The target, a DRBM domain-containing protein from Peniophora sp. CBMAI 1063, had this sequence: MSSEYQEGIDYIMLLNNNLGRTRQLQGFQWQLTQNGPPNAPVHHAIALLNGQVIGHSEGKSRNAAKRRAAFFALVHLRHL

The starting design, a minibinder of 91 residues, had this sequence: SEERRERRRRAAAAVREALRRFREGGGLMEAVMAALVAMPARPSVRELREFIRLLRRMLRMKLTPMERRYARFWLRELERRLAEAEAEAAQ

The site spanned the target's β-strands and a neighbouring helix. In the binder's helix 2, M29, E30, M33 and V37 lay against the strands, around target N35, H44, I46 and V53 to H56. In its helix 4, M66, R69, Y70 and F73 met the target helix at R68, F72, V75 and H76. Binder Y70 also hydrogen-bonded to target H56, while W74 and R81 reached target E58.

All structures and binding effects described here were computed predictions, not measurements. Each design made one swap in the template, the best binder up to that point.

## Design 1: R81→Q

With R81→Q in helix 4, the binder was expected to bind much less tightly. The arginine had formed a salt bridge with target E58, and the variant could not be placed on the target with confidence. Glutamine is shorter and neutral, so the lost charge pairing was a likely cause. The template kept R81.

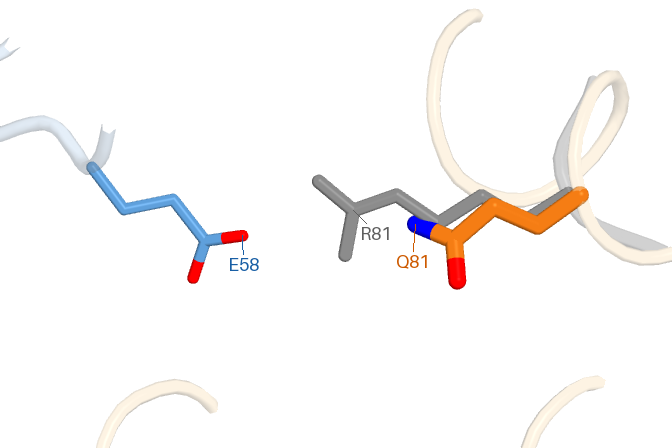
R81→Q near target E58, with the variant laid onto the earlier pose and the old side chain in gray, the new one in orange and target residues in blue. Each close-up shows one of several predicted models, with close polar atoms joined by dashes; the text goes by what most predictions agree on, which may be fewer bonds.

## Design 2: A41→V

The loop swap A41→V reduced predicted binding. The alanine had only grazed target G36 and V42, and the valine variant had no reliable bound arrangement. A β-branched side chain may have crowded this spot or strained the loop, though such light contacts left the cause uncertain. A41 stayed.

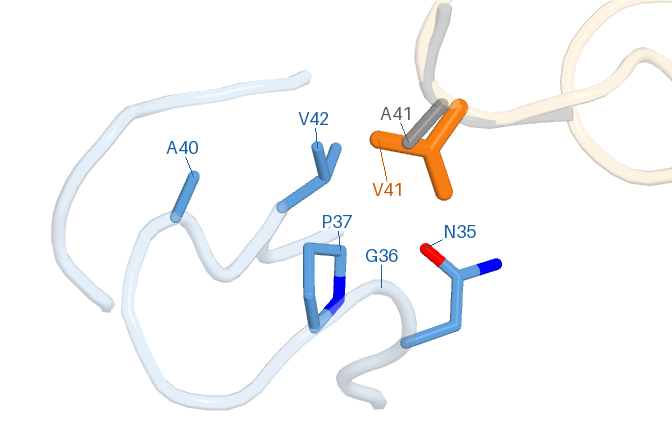
A41→V with target N35, G36, P37, A40 and V42.

## Design 3: R42→D

The complex bearing the loop swap R42→D was predicted to be tighter than with the template. Neither residue made lasting contact with the target, although elsewhere binder R69 gained a hydrogen bond to target S3. Reversing a charge in this arginine-rich binder may have acted indirectly, but the local contacts offered no explanation. D42 was carried forward.

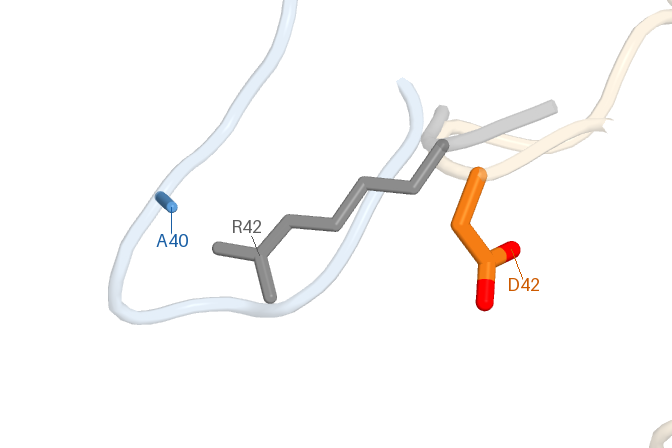
R42→D with target A40.

## Design 4: F73→Q

With F73→Q in helix 4, the binder was expected to bind far more weakly. The phenylalanine had rested against target R68 and F72, and no dependable complex emerged with glutamine. An aromatic ring suits both an arginine's flat guanidinium group and another ring, and a flexible amide probably could not replace that surface. F73 was retained.

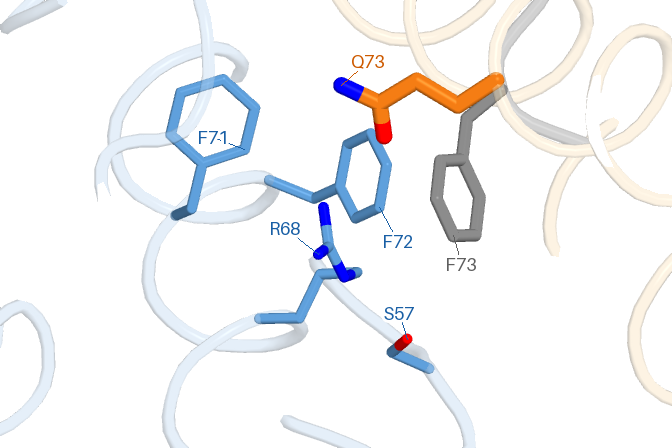
F73→Q, laid onto the earlier pose, with target S57, R68, F71 and F72.

## Design 5: E30→L

In helix 2, E30→L sharply reduced predicted binding. The glutamate had lain against target V53, so a hydrophobic replacement might have seemed a natural fit, yet the variant's position on the target became uncertain. The acidic group may have mattered more than the packing. The template was unchanged.

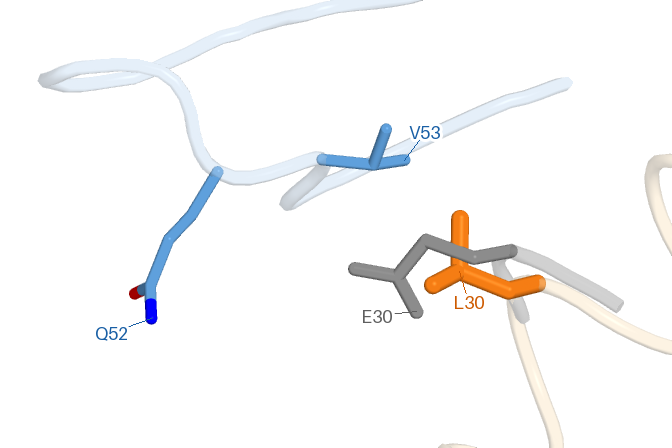
E30→L with target Q52 and V53.

## Design 6: E30→F

The complex bearing E30→F was modelled as much looser than with the template. A large ring in place of the glutamate beside target V53 again gave no trustworthy arrangement. Leucine and phenylalanine differ in shape but both remove the charge, suggesting that this position favored a polar, perhaps solvent-facing, group. E30 remained.

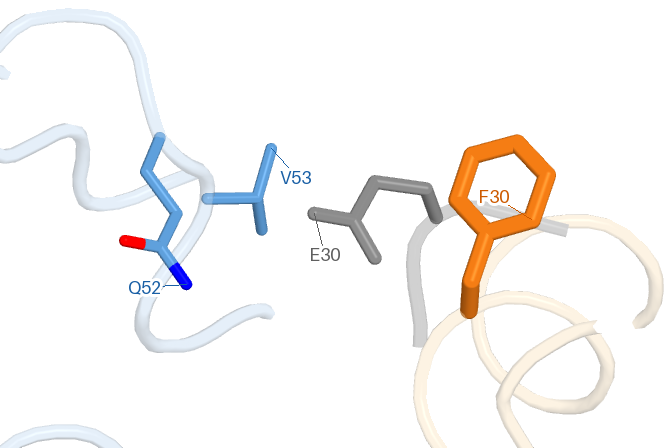
E30→F with target Q52 and V53.

## Design 7: V37→I

With V37→I in helix 2, the binder was expected to bind more tightly. Like valine, isoleucine made a backbone hydrogen bond to target N35 and leaned on target H44. The partners were the same, so the extra carbon may simply have filled the space against the histidine better. I37 joined D42 in the template.

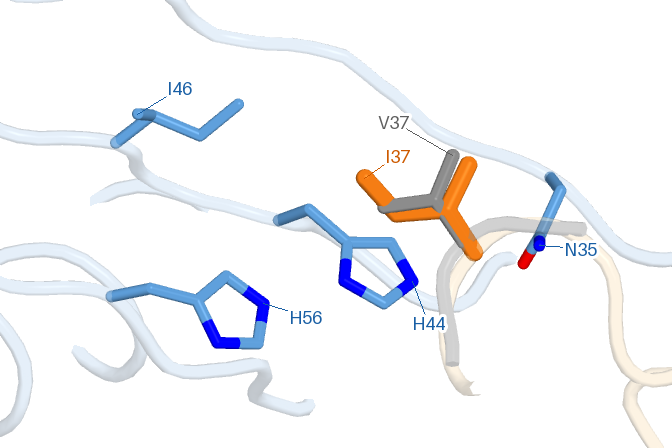
V37→I with target N35, H44, I46 and H56.

## Design 8: W74→R

In helix 4, W74→R greatly weakened predicted binding. The tryptophan had lain against target E58. Arginine could in principle have paired with that acid, but the variant found no convincing position on the target. The broad, rigid indole probably mattered more than an added charge, particularly with binder R81 already engaging E58. W74 was kept.

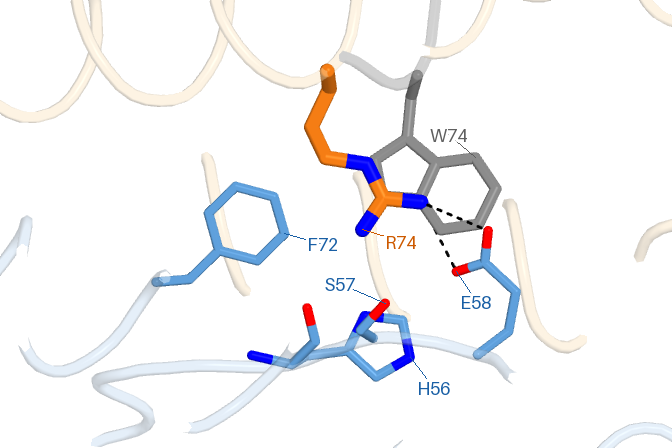
W74→R with target H56, S57, E58 and F72.

## Design 9: W74→H

The complex bearing W74→H was predicted to be far looser than with the template. Histidine traded tryptophan's packing against target E58 for a hydrogen bond to it, and touched target S57. Binder L36 gained contact with target H56, and binder A41 with target V42. However, binder M29 and Y70 stopped packing against H56, and R69 lost its hydrogen bond to target S3. The smaller ring apparently let the interface shift, at a cost the new contacts did not repay. W74 stayed.

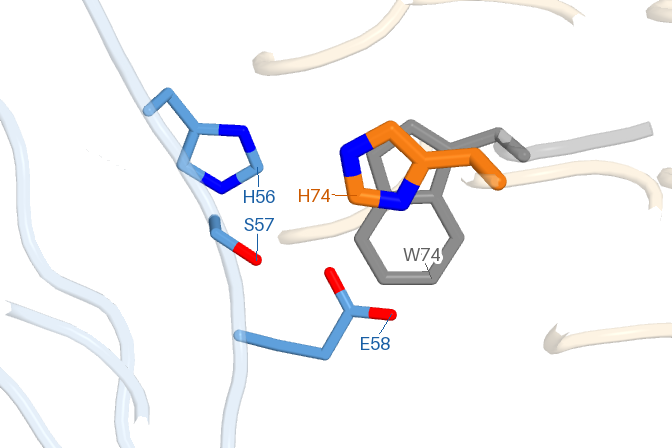
W74→H with target H56, S57 and E58.

## Design 10: P65→K

With P65→K in helix 4, the binder was expected to bind more tightly. The proline had made no persistent target contact. Lysine lay along target V75 and hydrogen-bonded to the backbone of L80, the last residue of the target sequence. Its long hydrocarbon stem and charged tip probably suited a hydrophobic surface with a polar acceptor beyond it. K65 entered the template.

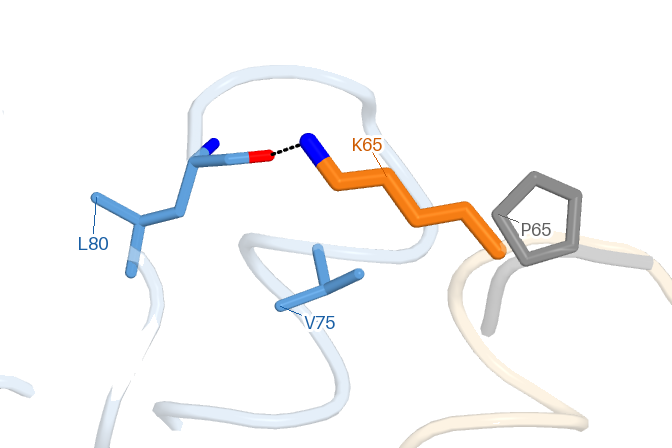
P65→K with target V75 and L80.

## Design 11: E30→D

In helix 2, E30→D left predicted binding about the same. The shorter aspartate only brushed target V53, where glutamate had packed. Set beside the leucine and phenylalanine swaps, this suggested that the acidic or polar character counted for more than the V53 contact. With no clear gain, the template kept E30.

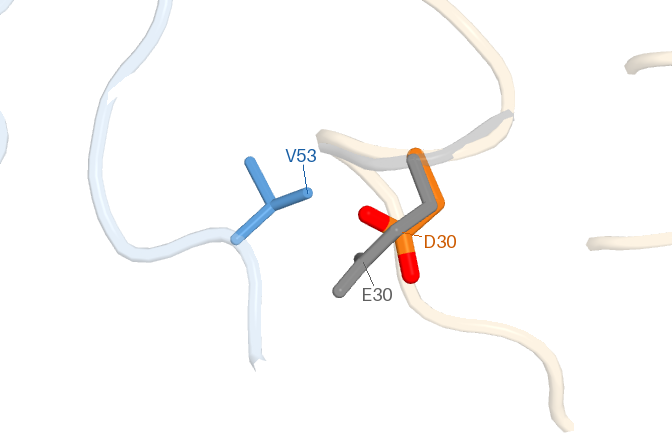
E30→D with target V53.

## Design 12: R69→Q

The complex bearing R69→Q in helix 4 was modelled as tighter than with the template. Glutamine preserved the hydrogen bond to the backbone of target S3 and the contact with target V75, but gave up arginine's further bonding and packing with S3. These losses did not explain the gain. A neutral residue may have eased repulsion with binder K65, one helical turn away, which also hydrogen-bonded to S3 in the resulting complex. Q69 was carried forward.

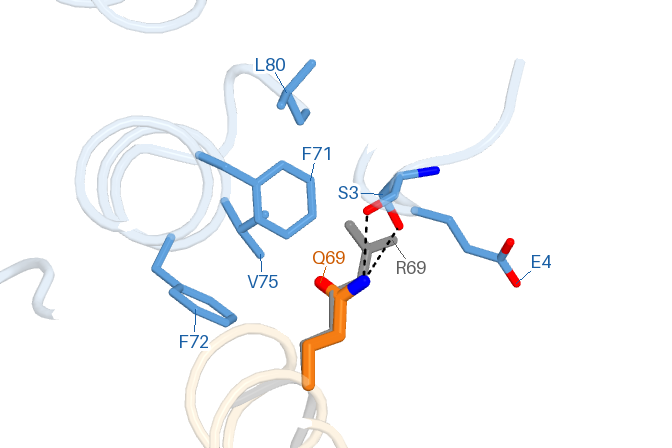
R69→Q with target S3, E4, F71, F72, V75 and L80.

## Design 13: L36→E

With L36→E in helix 2, the binder was expected to bind much less tightly. The leucine had only skimmed target N35, H44, H56 and E58, yet the glutamate variant yielded no reliable complex. A carboxylate here may have been repelled by E58 or been costly to shield from water. The template retained L36.

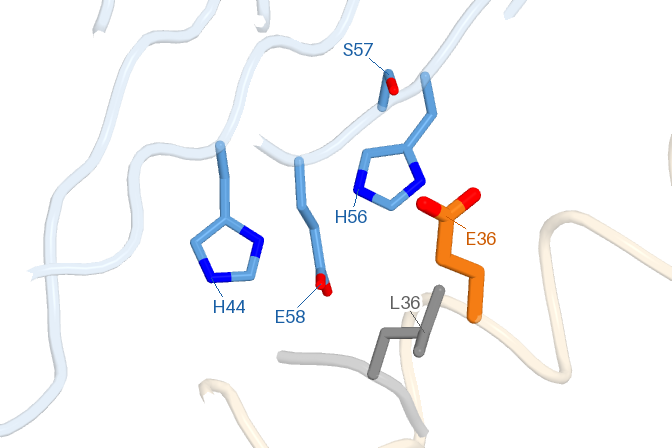
L36→E with target H44, H56, S57 and E58.

## Design 14: K65→W

In helix 4, K65→W strongly reduced predicted binding. Tryptophan still met target V75 but lacked lysine's hydrogen bonds to target S3 and the L80 backbone. Binder Q69 also lost its bond to the S3 backbone, and target H56 gained contact with binder L36 while losing M29. A bulky ring without lysine's polar reach seemed to unsettle the wider interface. K65 remained.

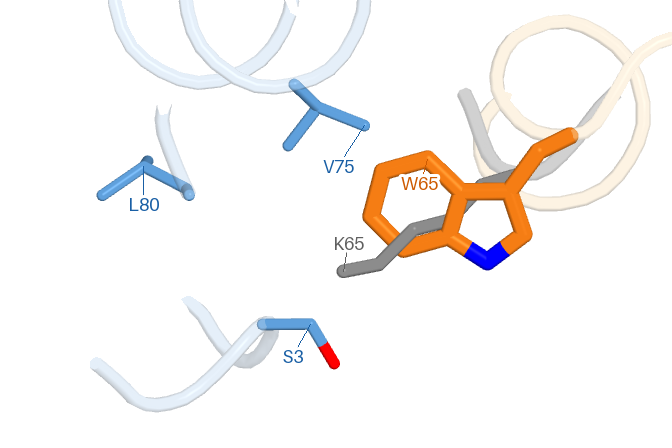
K65→W with target S3, V75 and L80.

## Design 15: R81→Y

The complex bearing R81→Y in helix 4 was predicted to be much looser than with the template. Tyrosine can donate a hydrogen bond but cannot reproduce the salt bridge to target E58, and the variant's placement was uncertain. Together with the glutamine swap, this pointed to a need for positive charge. R81 was kept.

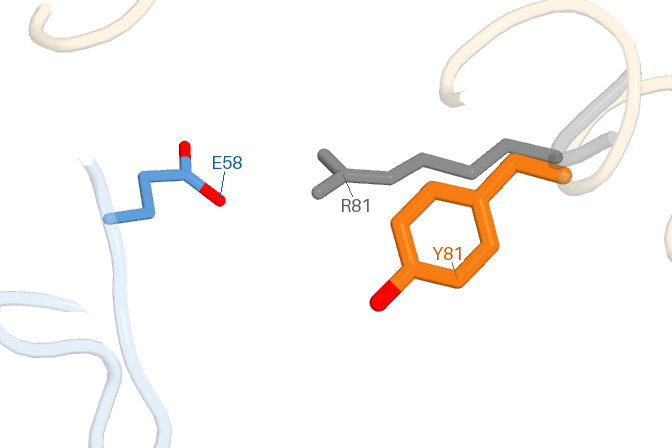
R81→Y, laid onto the earlier pose, with target E58.

## Design 16: K65→R

With K65→R, the binder was expected to bind about as tightly as before. Arginine preserved the contact with target V75 and the hydrogen bond to the L80 backbone. It lacked lysine's bond to target S3, while binder Q69 gained packing there. Either long, basic side chain appeared to serve, and K65 stayed.

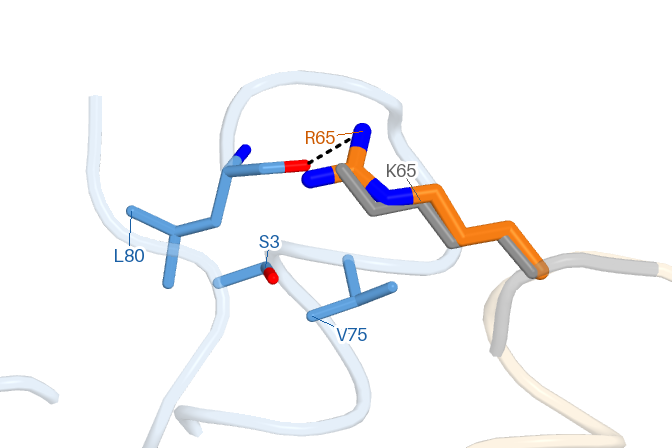
K65→R with target S3, V75 and L80.

## Design 17: F73→L

In helix 4, F73→L cut predicted binding sharply. Leucine still touched target R68 but lost phenylalanine's contact with target F72, and binder Q69 no longer packed against target V75. Hydrophobicity alone seemed insufficient, and the ring was probably needed to span R68 and F72. The template kept F73.

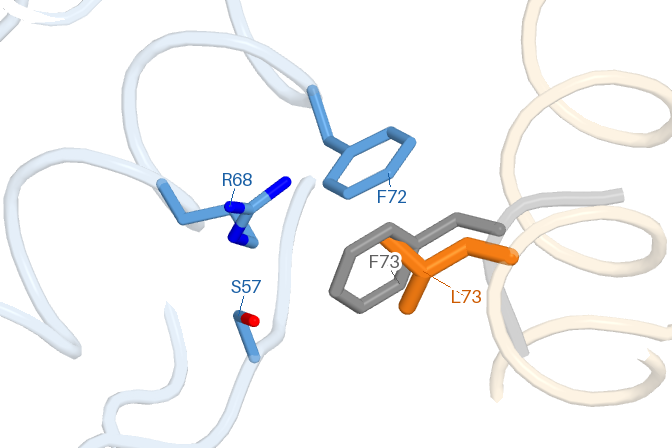
F73→L with target S57, R68 and F72.

## Design 18: I37→V

The complex bearing I37→V in helix 2 was modelled as looser than with the template. Valine maintained the backbone hydrogen bond to target N35 and the contact with target H44. This reversal agreed with design 7 and supported the inference that the larger side chain fitted more snugly. I37 was retained.

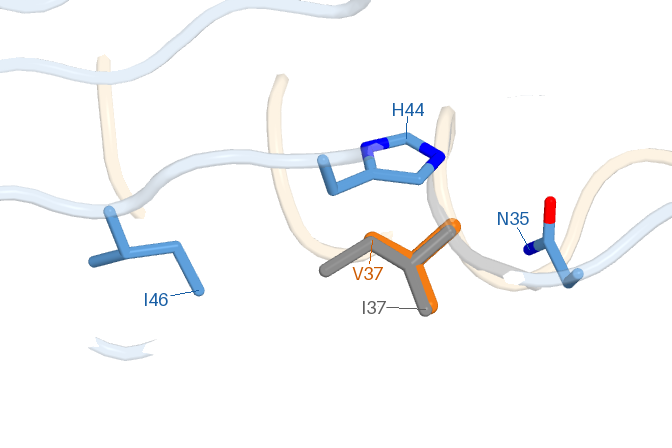
I37→V with target N35, H44 and I46.

## What the target favored

The best binder was design 12, which combined V37→I, R42→D, P65→K and R69→Q. It had a confidently modelled interface and was predicted to bind far better than the starting design.

Its sequence was: SEERRERRRRAAAAVREALRRFREGGGLMEAVMAALIAMPADPSVRELREFIRLLRRMLRMKLTKMERQYARFWLRELERRLAEAEAEAAQ

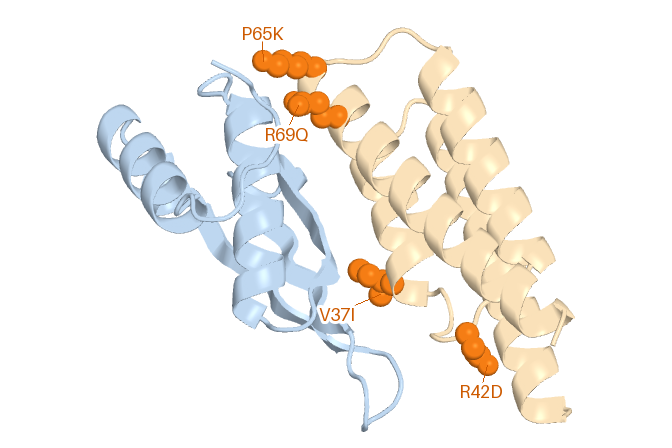
The whole final complex, with the target in pale blue, the binder in pale orange and the side chains changed by V37→I, R42→D, P65→K and R69→Q as orange spheres.

Along the target's strands, the predictions favored isoleucine at binder position 37 against H44, tryptophan at 74 against E58, and arginine at 81 to pair with that same acid. Position 30, beside target V53, accepted either acidic residue. Binder M29 and M33 covered the strand surface around V53 and H56, though neither was varied.

Along the target's helix and chain ends, the predictions favored phenylalanine at binder position 73 across R68 and F72, lysine or arginine at 65 reaching over V75 to the L80 backbone, and glutamine at 69 near S3. Binder M66 and Y70, also never varied, completed this face. In the binder's loop, alanine was preferred to valine at 41, and aspartate to arginine at 42.

The predictions argued against replacing the large rings of binder F73 and W74, removing the charge at 81, putting hydrophobic residues at 30, placing an acid at 36 near target E58, or substituting a bulky ring for the basic side chain at 65.